Reading an antibody interface on FlgC

The surface this antibody covers is mostly helical, with exposed alanine, leucine and methionine side chains among charged residues and neighboring loops. It belongs to FlgC, a flagellar basal-body rod protein from Rhodospirillales. All structures and binding outcomes here are computed predictions, with nothing measured.

Target sequence: MDFASTLGVSASGMDAQSQRLRVIAENLANQDTTGSTPGADPYRRKTITFSEALNDETGASEVGVERIGRDERYFETRFDPSHPAANAQGYVKIANVDSMVEMTDMREAERSYTANLNTMQTTRTMLSRTLDLLK

Starting antibody Fv: VH: EVQLVESGGGLVQPGGSLRLSCAASGFRFSRFDMNWVRQAPGKGLEWVSWISNDGSSTYYADSVKGRFTISRDNAKNSLSLQMNSLRDEDTAVYYCARALGGGTYGLINVWGQGTTVTVSS VL: DIQMTQSPSSVSASVGDRVTITCRASQGIGFYLAWYQQKPGKAPKFLIYAHLPFQLGVPSRFSGSGSGTDFTLTISSLQPEDFATYYCLQIESSPYTFGGGTKVEIK

This is the structural model for those sequences.
Amino acid sequence: MDFASTLGVSASGMDAQSQRLRVIAENLANQDTTGSTPGADPYRRKTITFSEALNDETGASEVGVERIGRDERYFETRFDPSHPAANAQGYVKIANVDSMVEMTDMREAERSYTANLNTMQTTRTMLSRTLDLLK
Amino acid sequence: EVQLVESGGGLVQPGGSLRLSCAASGFRFSRFDMNWVRQAPGKGLEWVSWISNDGSSTYYADSVKGRFTISRDNAKNSLSLQMNSLRDEDTAVYYCARALGGGTYGLINVWGQGTTVTVSS
Amino acid sequence: DIQMTQSPSSVSASVGDRVTITCRASQGIGFYLAWYQQKPGKAPKFLIYAHLPFQLGVPSRFSGSGSGTDFTLTISSLQPEDFATYYCLQIESSPYTFGGGTKVEIK
């Protein structure tokens, strides 16, 4: 893998992990978001899927976001009959976000982002030194 | 509707003790790590202590370590801070605060209104 | 302990101004930084996590940037309700530490 393909792969990985971090942050920010009318659905967890695409210029597989979707799992409930979103039985639907799962995924995304950044910085340093030698 | 309500603040002499409480409502308390944060009059915020969602792990700022004990009762949706050997520098508003995550990363996203502790001779 | 250096300590600005607040960590903290707003006599309110935008009812004029050691909170067009004290918090490792605060005042 040459310098150009390594920079492209690393940049695509950083962009992918940035979008993953954004999805995770949105899920965490909305974990307490309920419906506003009786029985209404709360915030539904977002999901992100990735794909690989060949870069025709370099011949390397780069990563991109394929889709931002929604988690289709059922909502848990809690008893809170005075809540505006409580159903006739007094139950409120809770967002299908688990903060411990989201925080674990955030750590993994940050580690992957940092790994791509380190690769990009190392590659830039090697390219700069190679160009200096050709002067 | 997520709420944290602190209580137990007051005036106490140096060397004394005080127990703060925090009542939580509007969320599943046992799923969240909890914190105490304090603010001395006219000063900035200072993190005091953290406790894991199940109560199995705790951490303390060096300034309070050995003197303060954080605890929680998940059956009663309550967080507590036992403060012993109080000093003048412990004078502050004490906030109960909910973290977003468990484990290594605690992002505080919900704050109580605070309770005032005054340590004065 | 990780020291958080926040600057400026205060800024006088007019409605509509762009305001920039910085925090610098004494060592790398990755993305693990949060921004809080506190009005006089009130508890702090969560604004932004890291350099990534969060949606918690926070107006779009607030943005965060940075990673590692240098972080910035920007208010693109200051509004009357934005006059407050702003704090950063590192959550990389205990003890979690706040910056010293930046008071945004009306000019």
């Amino acid at each position: 893998m040459d310098f150009a393909s390594t920079l492209g792969v690393s940049a695509s990985g950083m962009d992918a992990q940035s979008q993953r971090l954004r999805v995770i942050a949105e899920n965490l920010a909305n974990q307490d978001t309920t419906g506003s009318t009786p029985g209404a659905d709360p915030y539904r967890r977002k999901t992100i899927t990735f794909s690989e695409a060949l870069n025709d210029e370099t011949g390397a597989s780069e990563v991109g976001v394929e889709r931002i979707g929604r988690d289709e799992r059922y909502f848990e409930t809690r008893f809170d009959p005075s809540h505006p979103a409580a159903n006739a039985q007094g139950y409120v639907k809770i967002a299908n976000v688990d903060s411990m799962v989201e925080m674990t995924d955030m750590r993994e995304a940050e580690r992957s982002y940092t790994a791509n950044l380190n690769t990009m910085q190392t590659t830039r340093t090697m390219l700069s030194r190679t160009l200096d030698l050709l002067k | 509707e997520v709420q944290l309500v602190e209580s137990g603040g007051g005036l106490v002499q140096p060397g004394g003790s005080l127990r703060l409480s925090c009542a939580a409502s509007g969320f599943r308390f046992s799923r969240f790590d909890m914190n105490w944060v304090r603010q001395a009059p006219g000063k900035g915020l200072e993190w005091v202590s953290w406790i894991s969602n199940d109560g199995s792990s705790t951490y303390y700022a060096d300034s309070v370590k050995g003197r303060f004990t954080i605890s929680r009762d998940n059956a009663k949706n309550s967080l507590s801070l036992q403060m012993n050997s109080l000093r003048d520098e412990d004078t502050a508003v004490y906030y109960c605060a909910r973290a977003l995550g468990g484990g290594t990363y605690g992002l505080i996203n919900v704050w109580g209104q605070g309770t005032t502790v005054t340590v004065s001779s | 302990d990780i020291q958080m250096t926040q600057s400026p300590s205060s800024v006088s600005a007019s409605v509509g101004d762009r305001v920039t607040i910085t925090c610098r960590a004494s060592q790398g903290i990755g993305f693990y930084l949060a921004w809080y707003q506190q009005k006089p006599g009130k508890a702090p309110k969560f604004l932004i996590y890291a350099h990534l935008p969060f949606q918690l009812g926070v107006p779009s004029r607030f943005s965060g940037s940075g990673s590692g050691t240098d972080f910035t909170l920007t208010i693109s067009s200051l509004q009357p309700e934005d006059f407050a004290t702003y704090y950063c918090l590192q959550i990389e490792s205990s003890p979690y530490t706040f910056g010293g605060g930046t008071k945004v005042e009306i000019k």

The prefixes H: and L: mark the antibody's heavy and light chains, and residues without a prefix belong to the target. Numbering runs sequentially along each chain, without an antibody numbering scheme. Each mutant is built on and compared with the incumbent, the best design so far.

Should you prioritize H:R31K + L:F54L when choosing binders to make? Yes, predicted binding rises, and this mutant becomes the incumbent. In CDR-H1, the arginine forms a salt bridge with E76, whereas the lysine finds no lasting partner. In CDR-L2, leucine keeps the phenylalanine's contact with A25 and adds M106. A branched side chain may fit this nonpolar patch better, but the pair alone cannot show which mutation helps.

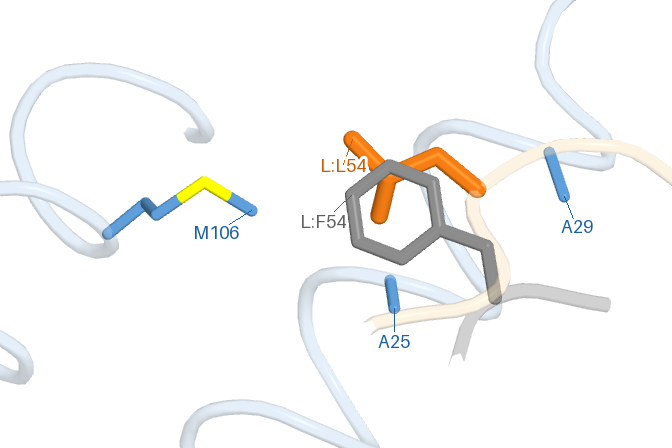
L:F54L near A25, A29 and M106, with the old binder overlaid on the new pose, the old side chain gray, the new one orange and target residues blue. Dashes in these pictures mark polar contacts in a single prediction; some don't hold up in repeat predictions, and the text doesn't count them.

Would dropping L:L56S from your panel mean missing a better binder? No, predicted binding declines. The CDR-L2 leucine rests against A29 and N30, while serine only grazes A29, and the hydrogen bond from L:Y49 to E110 disappears. A small polar side chain probably covers too little of this helix end.

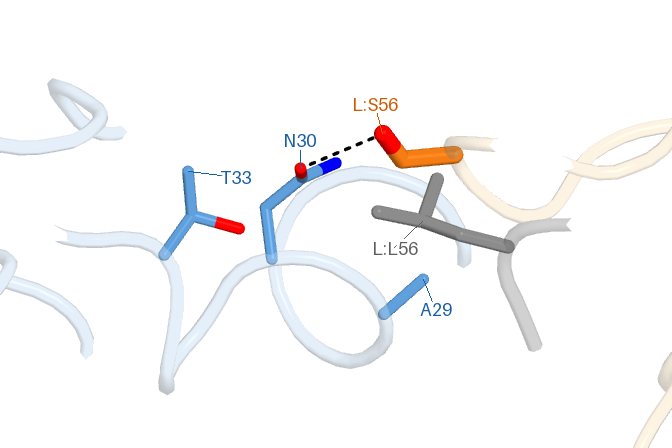
L:L56S beside target residues A29, N30 and T33.

How should H:G101D rank against the incumbent? Far below it in predicted binding. This CDR-H3 glycine only brushes S99, yet with aspartate the antibody cannot be placed reliably on the target. The added charge or a changed loop shape could be responsible, but the contacts do not settle the cause.

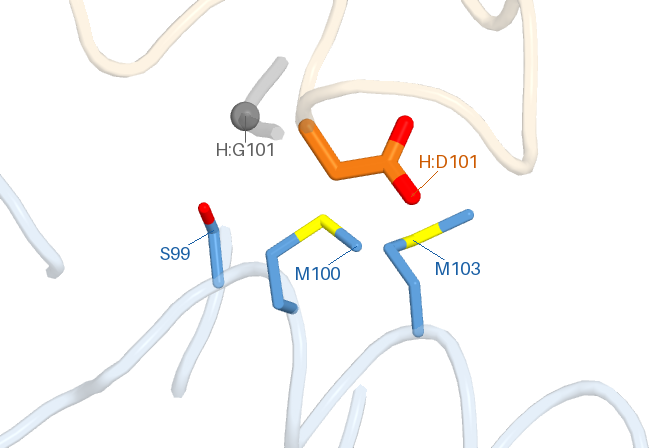
H:G101D with target residues S99, M100 and M103.

What is the expected outcome of H:G26D + H:L100T? Probably diminished binding. H:D26 keeps the glycine's backbone hydrogen bond to R78 but brings a negative charge close to D80. In CDR-H3, threonine gives up the leucine's packing against L28 and M103, and its backbone bonds to S99 instead of Q31. Charge repulsion and lost hydrophobic contact are both plausible costs.

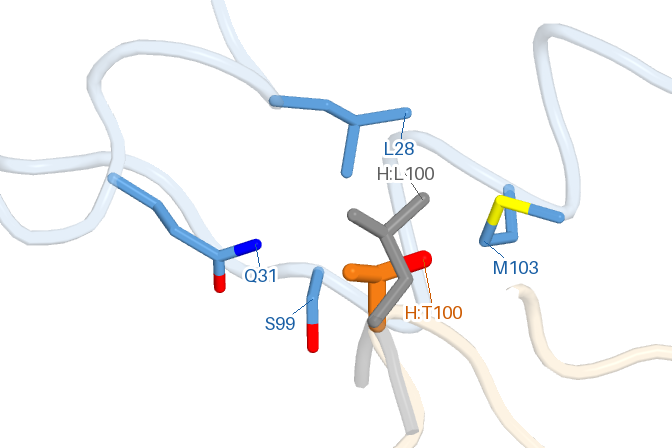
H:L100T among target residues L28, Q31, S99 and M103.

Does H:N53H + H:N109D deserve priority? No, predicted binding falls sharply. In the incumbent, H:N53 of CDR-H2 just reaches M100, and H:N109 of CDR-H3 has no persistent target contact. The mutant has no dependable modeled pose. Such sparse contacts do not explain the loss, and neither mutation can be blamed alone.

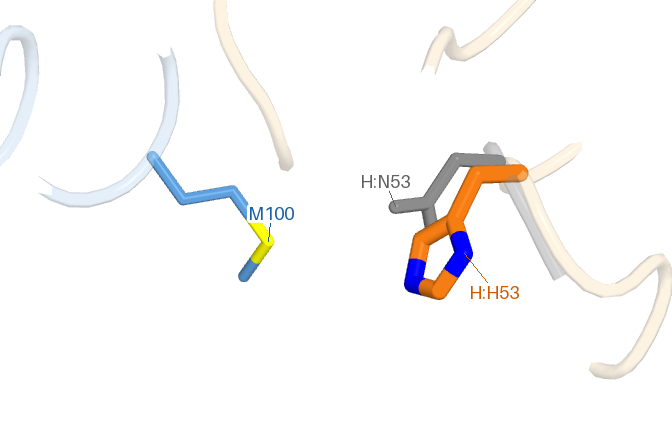
H:N53H near M100, with the mutant overlaid on the earlier design's pose.

Would you miss a better binder by leaving out L:L56I? No, it is predicted to bind about the same, so the incumbent stays. Isoleucine covers A29 and N30 as leucine does, and L:L52 picks up contact with A25. Set beside the serine result, this suggests that hydrophobic bulk matters here more than the exact branching.

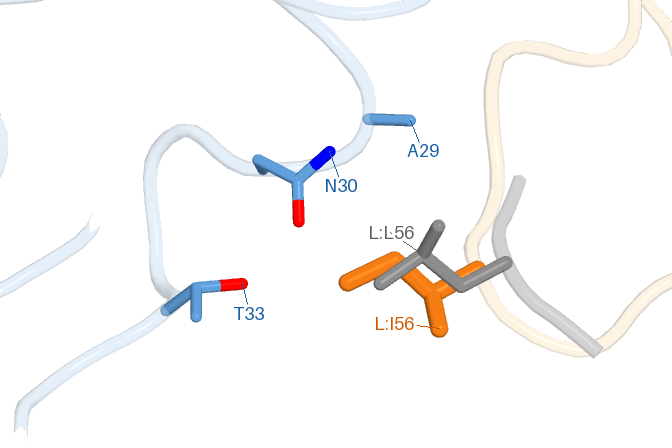
L:L56I beside target residues A29, N30 and T33.

Where does H:G101L rank against the incumbent? Far below it, according to the prediction. The glycine's light touch on S99 gives way to a complex with no trustworthy pose. Leucine is uncharged, so charge alone cannot explain both this result and the aspartate one. The loop may be sensitive to which side chain it has to accommodate.

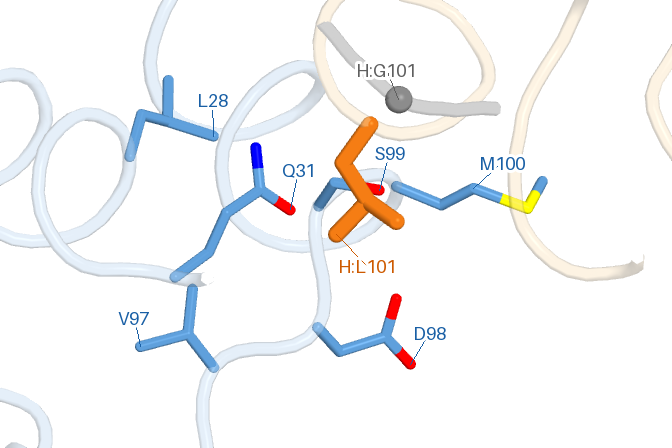
H:G101L overlaid on the earlier design's pose, near L28, Q31, V97, D98, S99 and M100.

What should you expect from H:G102W? Probably unchanged binding, and the mutation is not carried forward. This CDR-H3 glycine skims S99 and M100, while tryptophan lies against M100. Elsewhere, H:L107 gains contact with M103 and L:L54 with L28, but L:Y49 loses its hydrogen bond to E110. There seems to be room for a large ring, with gains and losses perhaps canceling.

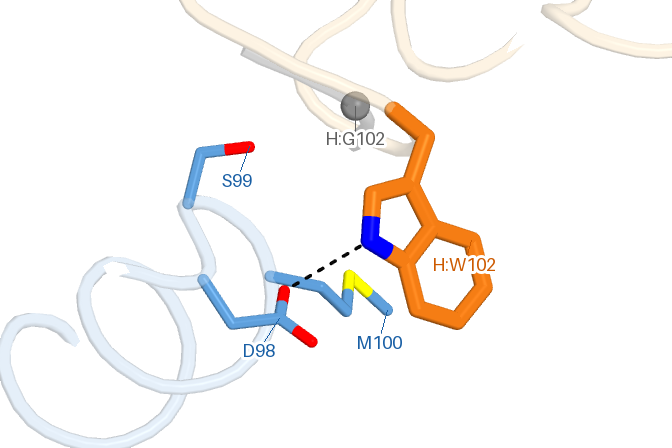
H:G102W beside target residues D98, S99 and M100.

Should H:R28T be high on your list to make? Yes, predicted binding improves, and it becomes the incumbent. The CDR-H1 arginine forms a salt bridge with E76 and leans on I94, whereas threonine only grazes R78 and I94. However, H:K31 now takes over the salt bridge, and H:Y105 gains contact with M103. The shorter side chain may let other residues settle more favorably, which is a reason to look beyond the mutated position.

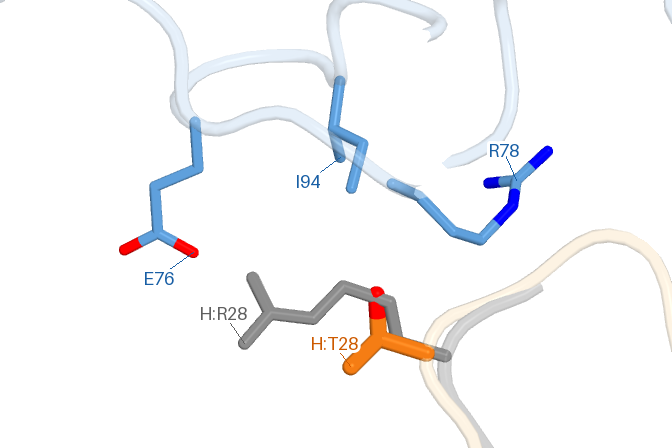
H:R28T with target residues E76, R78 and I94.

Would discarding H:N109T + L:L54Y cost you a better binder? No, predicted binding drops steeply. Beforehand, H:N109 lightly touches Q31, and L:L54 nestles against A25, L28 and M106. Afterward, no reliable pose emerges. A disturbed CDR-H3 or the bulkier ring in CDR-L2 might contribute, but this pair does not separate them.

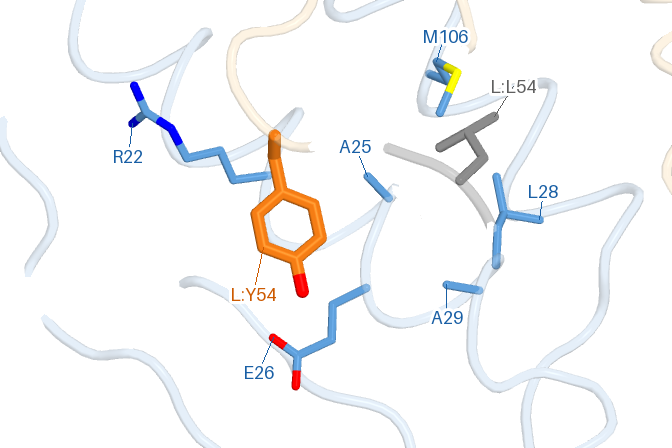
L:L54Y overlaid on the earlier design's pose, near R22, A25, E26, L28, A29 and M106.

How does H:G101Q + L:Y49L compare with the incumbent? It is about level in predicted binding, and neither mutation is kept. Glycine brushes S99 and M103, while glutamine brushes only M103. At the light-chain framework position, leucine retains M106 but loses the tyrosine's packing and hydrogen bond with E110. L:F31 gains L21 and M106, as H:Y105 loses M103. Glycine is therefore not indispensable at H:101, at least in this pairing, perhaps because glutamine is flexible, polar and uncharged.

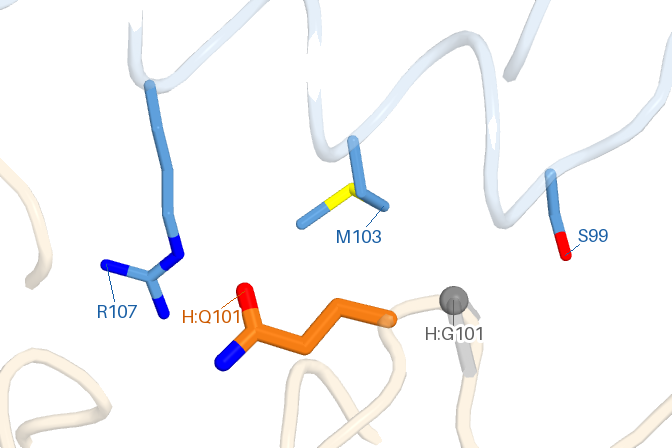
H:G101Q near target residues S99, M103 and R107.

What outcome is expected for H:Y105K + L:L54Y? Probably little change in binding, so the incumbent stands. The CDR-H3 tyrosine lies against M103 and R107, which lysine scarcely reaches. L:Y54 keeps the leucine's contacts with A25, L28 and M106 and adds I24. H:L100 gains S99, while L:L52 loses M106 and L:Y49 loses its hydrogen bond to E110. Since tyrosine can be accommodated at L:54, suspicion for the earlier steep drop shifts toward H:N109T or that particular combination.

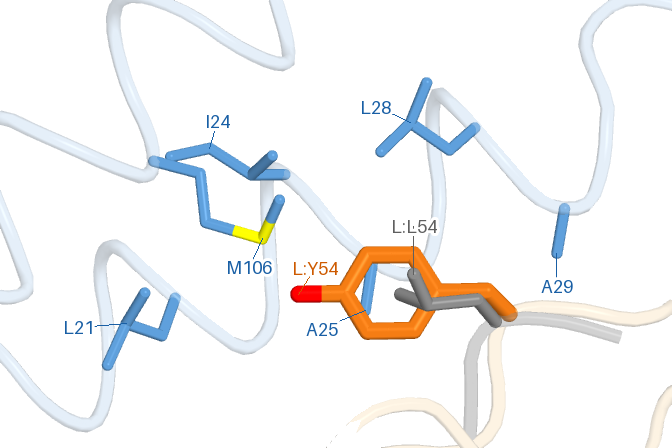
L:L54Y among target residues L21, I24, A25, L28, A29 and M106.

Is L:L54F one to prioritize? No, predicted binding falls. Restoring the starting phenylalanine preserves contact with A25, L28 and M106, but nearby L:L52 loses its hold on M106, as it does in the preceding tyrosine mutant. An aromatic ring may interfere with its neighbor's packing. This single mutation supports the idea that leucine contributes to the first mutant's gain.

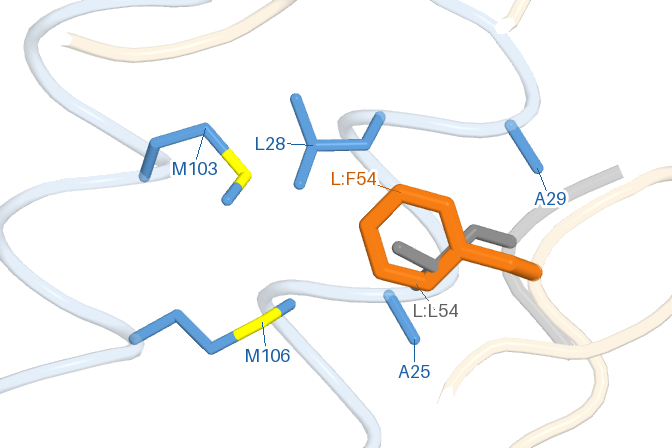
L:L54F among target residues A25, L28, A29, M103 and M106.

If you cut H:F27M + H:T28E from the panel, do you lose a better binder? No, modeled binding weakens. H:F27 grazes D32 and R78, while methionine grazes only R78. Glutamate trades the threonine's faint contacts with R78 and I94 for a position near the similarly charged E76. The H:G26 backbone bond to R78 and the H:Y105 contact with M103 also vanish. Repulsion is a reasonable suspect, though the methionine could also reshape CDR-H1.

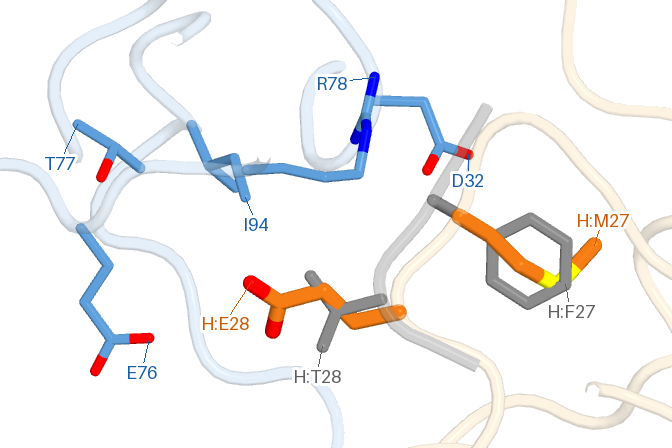
H:F27M + H:T28E near target residues D32, E76, T77, R78 and I94.

Where should you place H:R98Y relative to the incumbent? Far below it in predicted binding. The arginine at the base of CDR-H3 forms a salt bridge with D32, and the tyrosine mutant has no convincing pose. Tyrosine cannot supply the positive charge, which suggests that this pairing helps anchor the antibody.

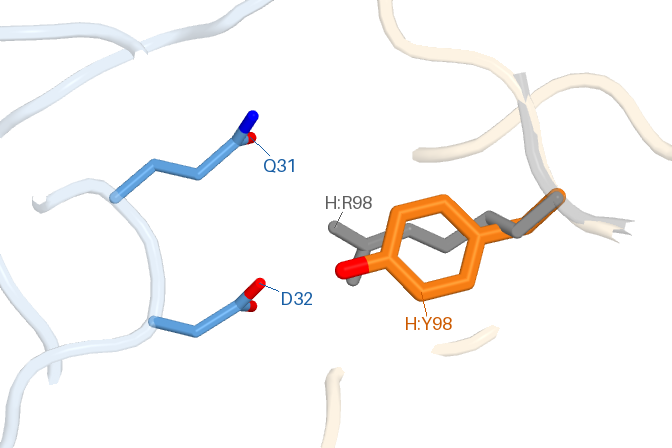
H:R98Y overlaid on the earlier design's pose, beside Q31 and D32.

What is the expected effect of L:Y32I? Probably improved binding, and this mutant becomes the incumbent. Both side chains rest against R107 from CDR-L1. Elsewhere, H:L100 gains contact with S99, and L:Y49 loses its hydrogen bond to E110. The smaller isoleucine may fit better along the arginine's nonpolar stem, although the contacts do not clearly explain the gain.

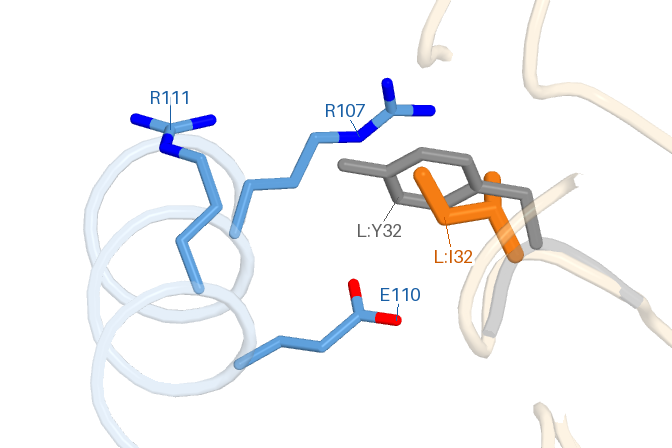
L:Y32I beside target residues R107, E110 and R111.

The best design of the series carries H:R28T + H:R31K + L:Y32I + L:F54L. Its predicted binding ranks far above that of the start, and its modeled interface is moderately confident.

Final antibody Fv: VH: EVQLVESGGGLVQPGGSLRLSCAASGFTFSKFDMNWVRQAPGKGLEWVSWISNDGSSTYYADSVKGRFTISRDNAKNSLSLQMNSLRDEDTAVYYCARALGGGTYGLINVWGQGTTVTVSS VL: DIQMTQSPSSVSASVGDRVTITCRASQGIGFILAWYQQKPGKAPKFLIYAHLPLQLGVPSRFSGSGSGTDFTLTISSLQPEDFATYYCLQIESSPYTFGGGTKVEIK

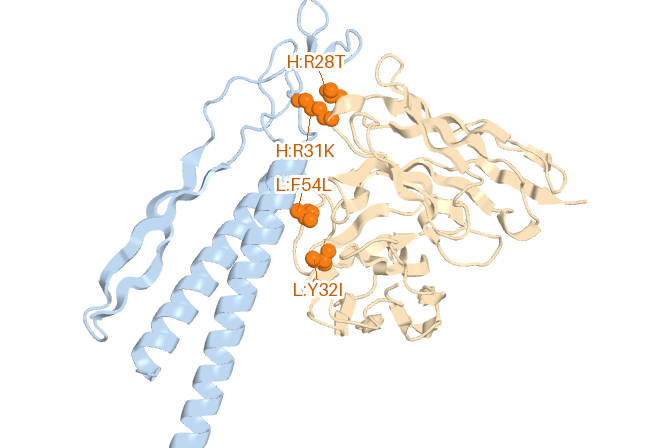
The whole final complex, with the target pale blue, the binder pale orange and the side chains that differ from the start as orange spheres.

So what does this target want from a binder? On its helices, the predictions favor medium-sized aliphatic side chains. L:L52 and L:L54 together cover L21, A25, L28 and M106, while leucine or isoleucine at L:56 covers A29 and N30. H:L100 and H:L107 meet M103, and L:I32 lies against R107. Aromatic residues complete the surface, with L:F31 on E110 and Y113, L:Y49 on M106 and H:Y105 on R107.

At the target's acidic loop residues, the predictions favor positive partners, H:R98 for D32 and H:K31 for E76, along with a small neutral threonine at H:28 and a backbone hydrogen bond from H:G26 to R78. They disfavor serine at L:56, phenylalanine at L:54, tyrosine at H:98, and aspartate or leucine at H:101. With less certainty, because the evidence comes from paired mutations, they also argue against placing acidic residues near E76 or D80, swapping H:L100 for a small polar residue, or replacing H:N109.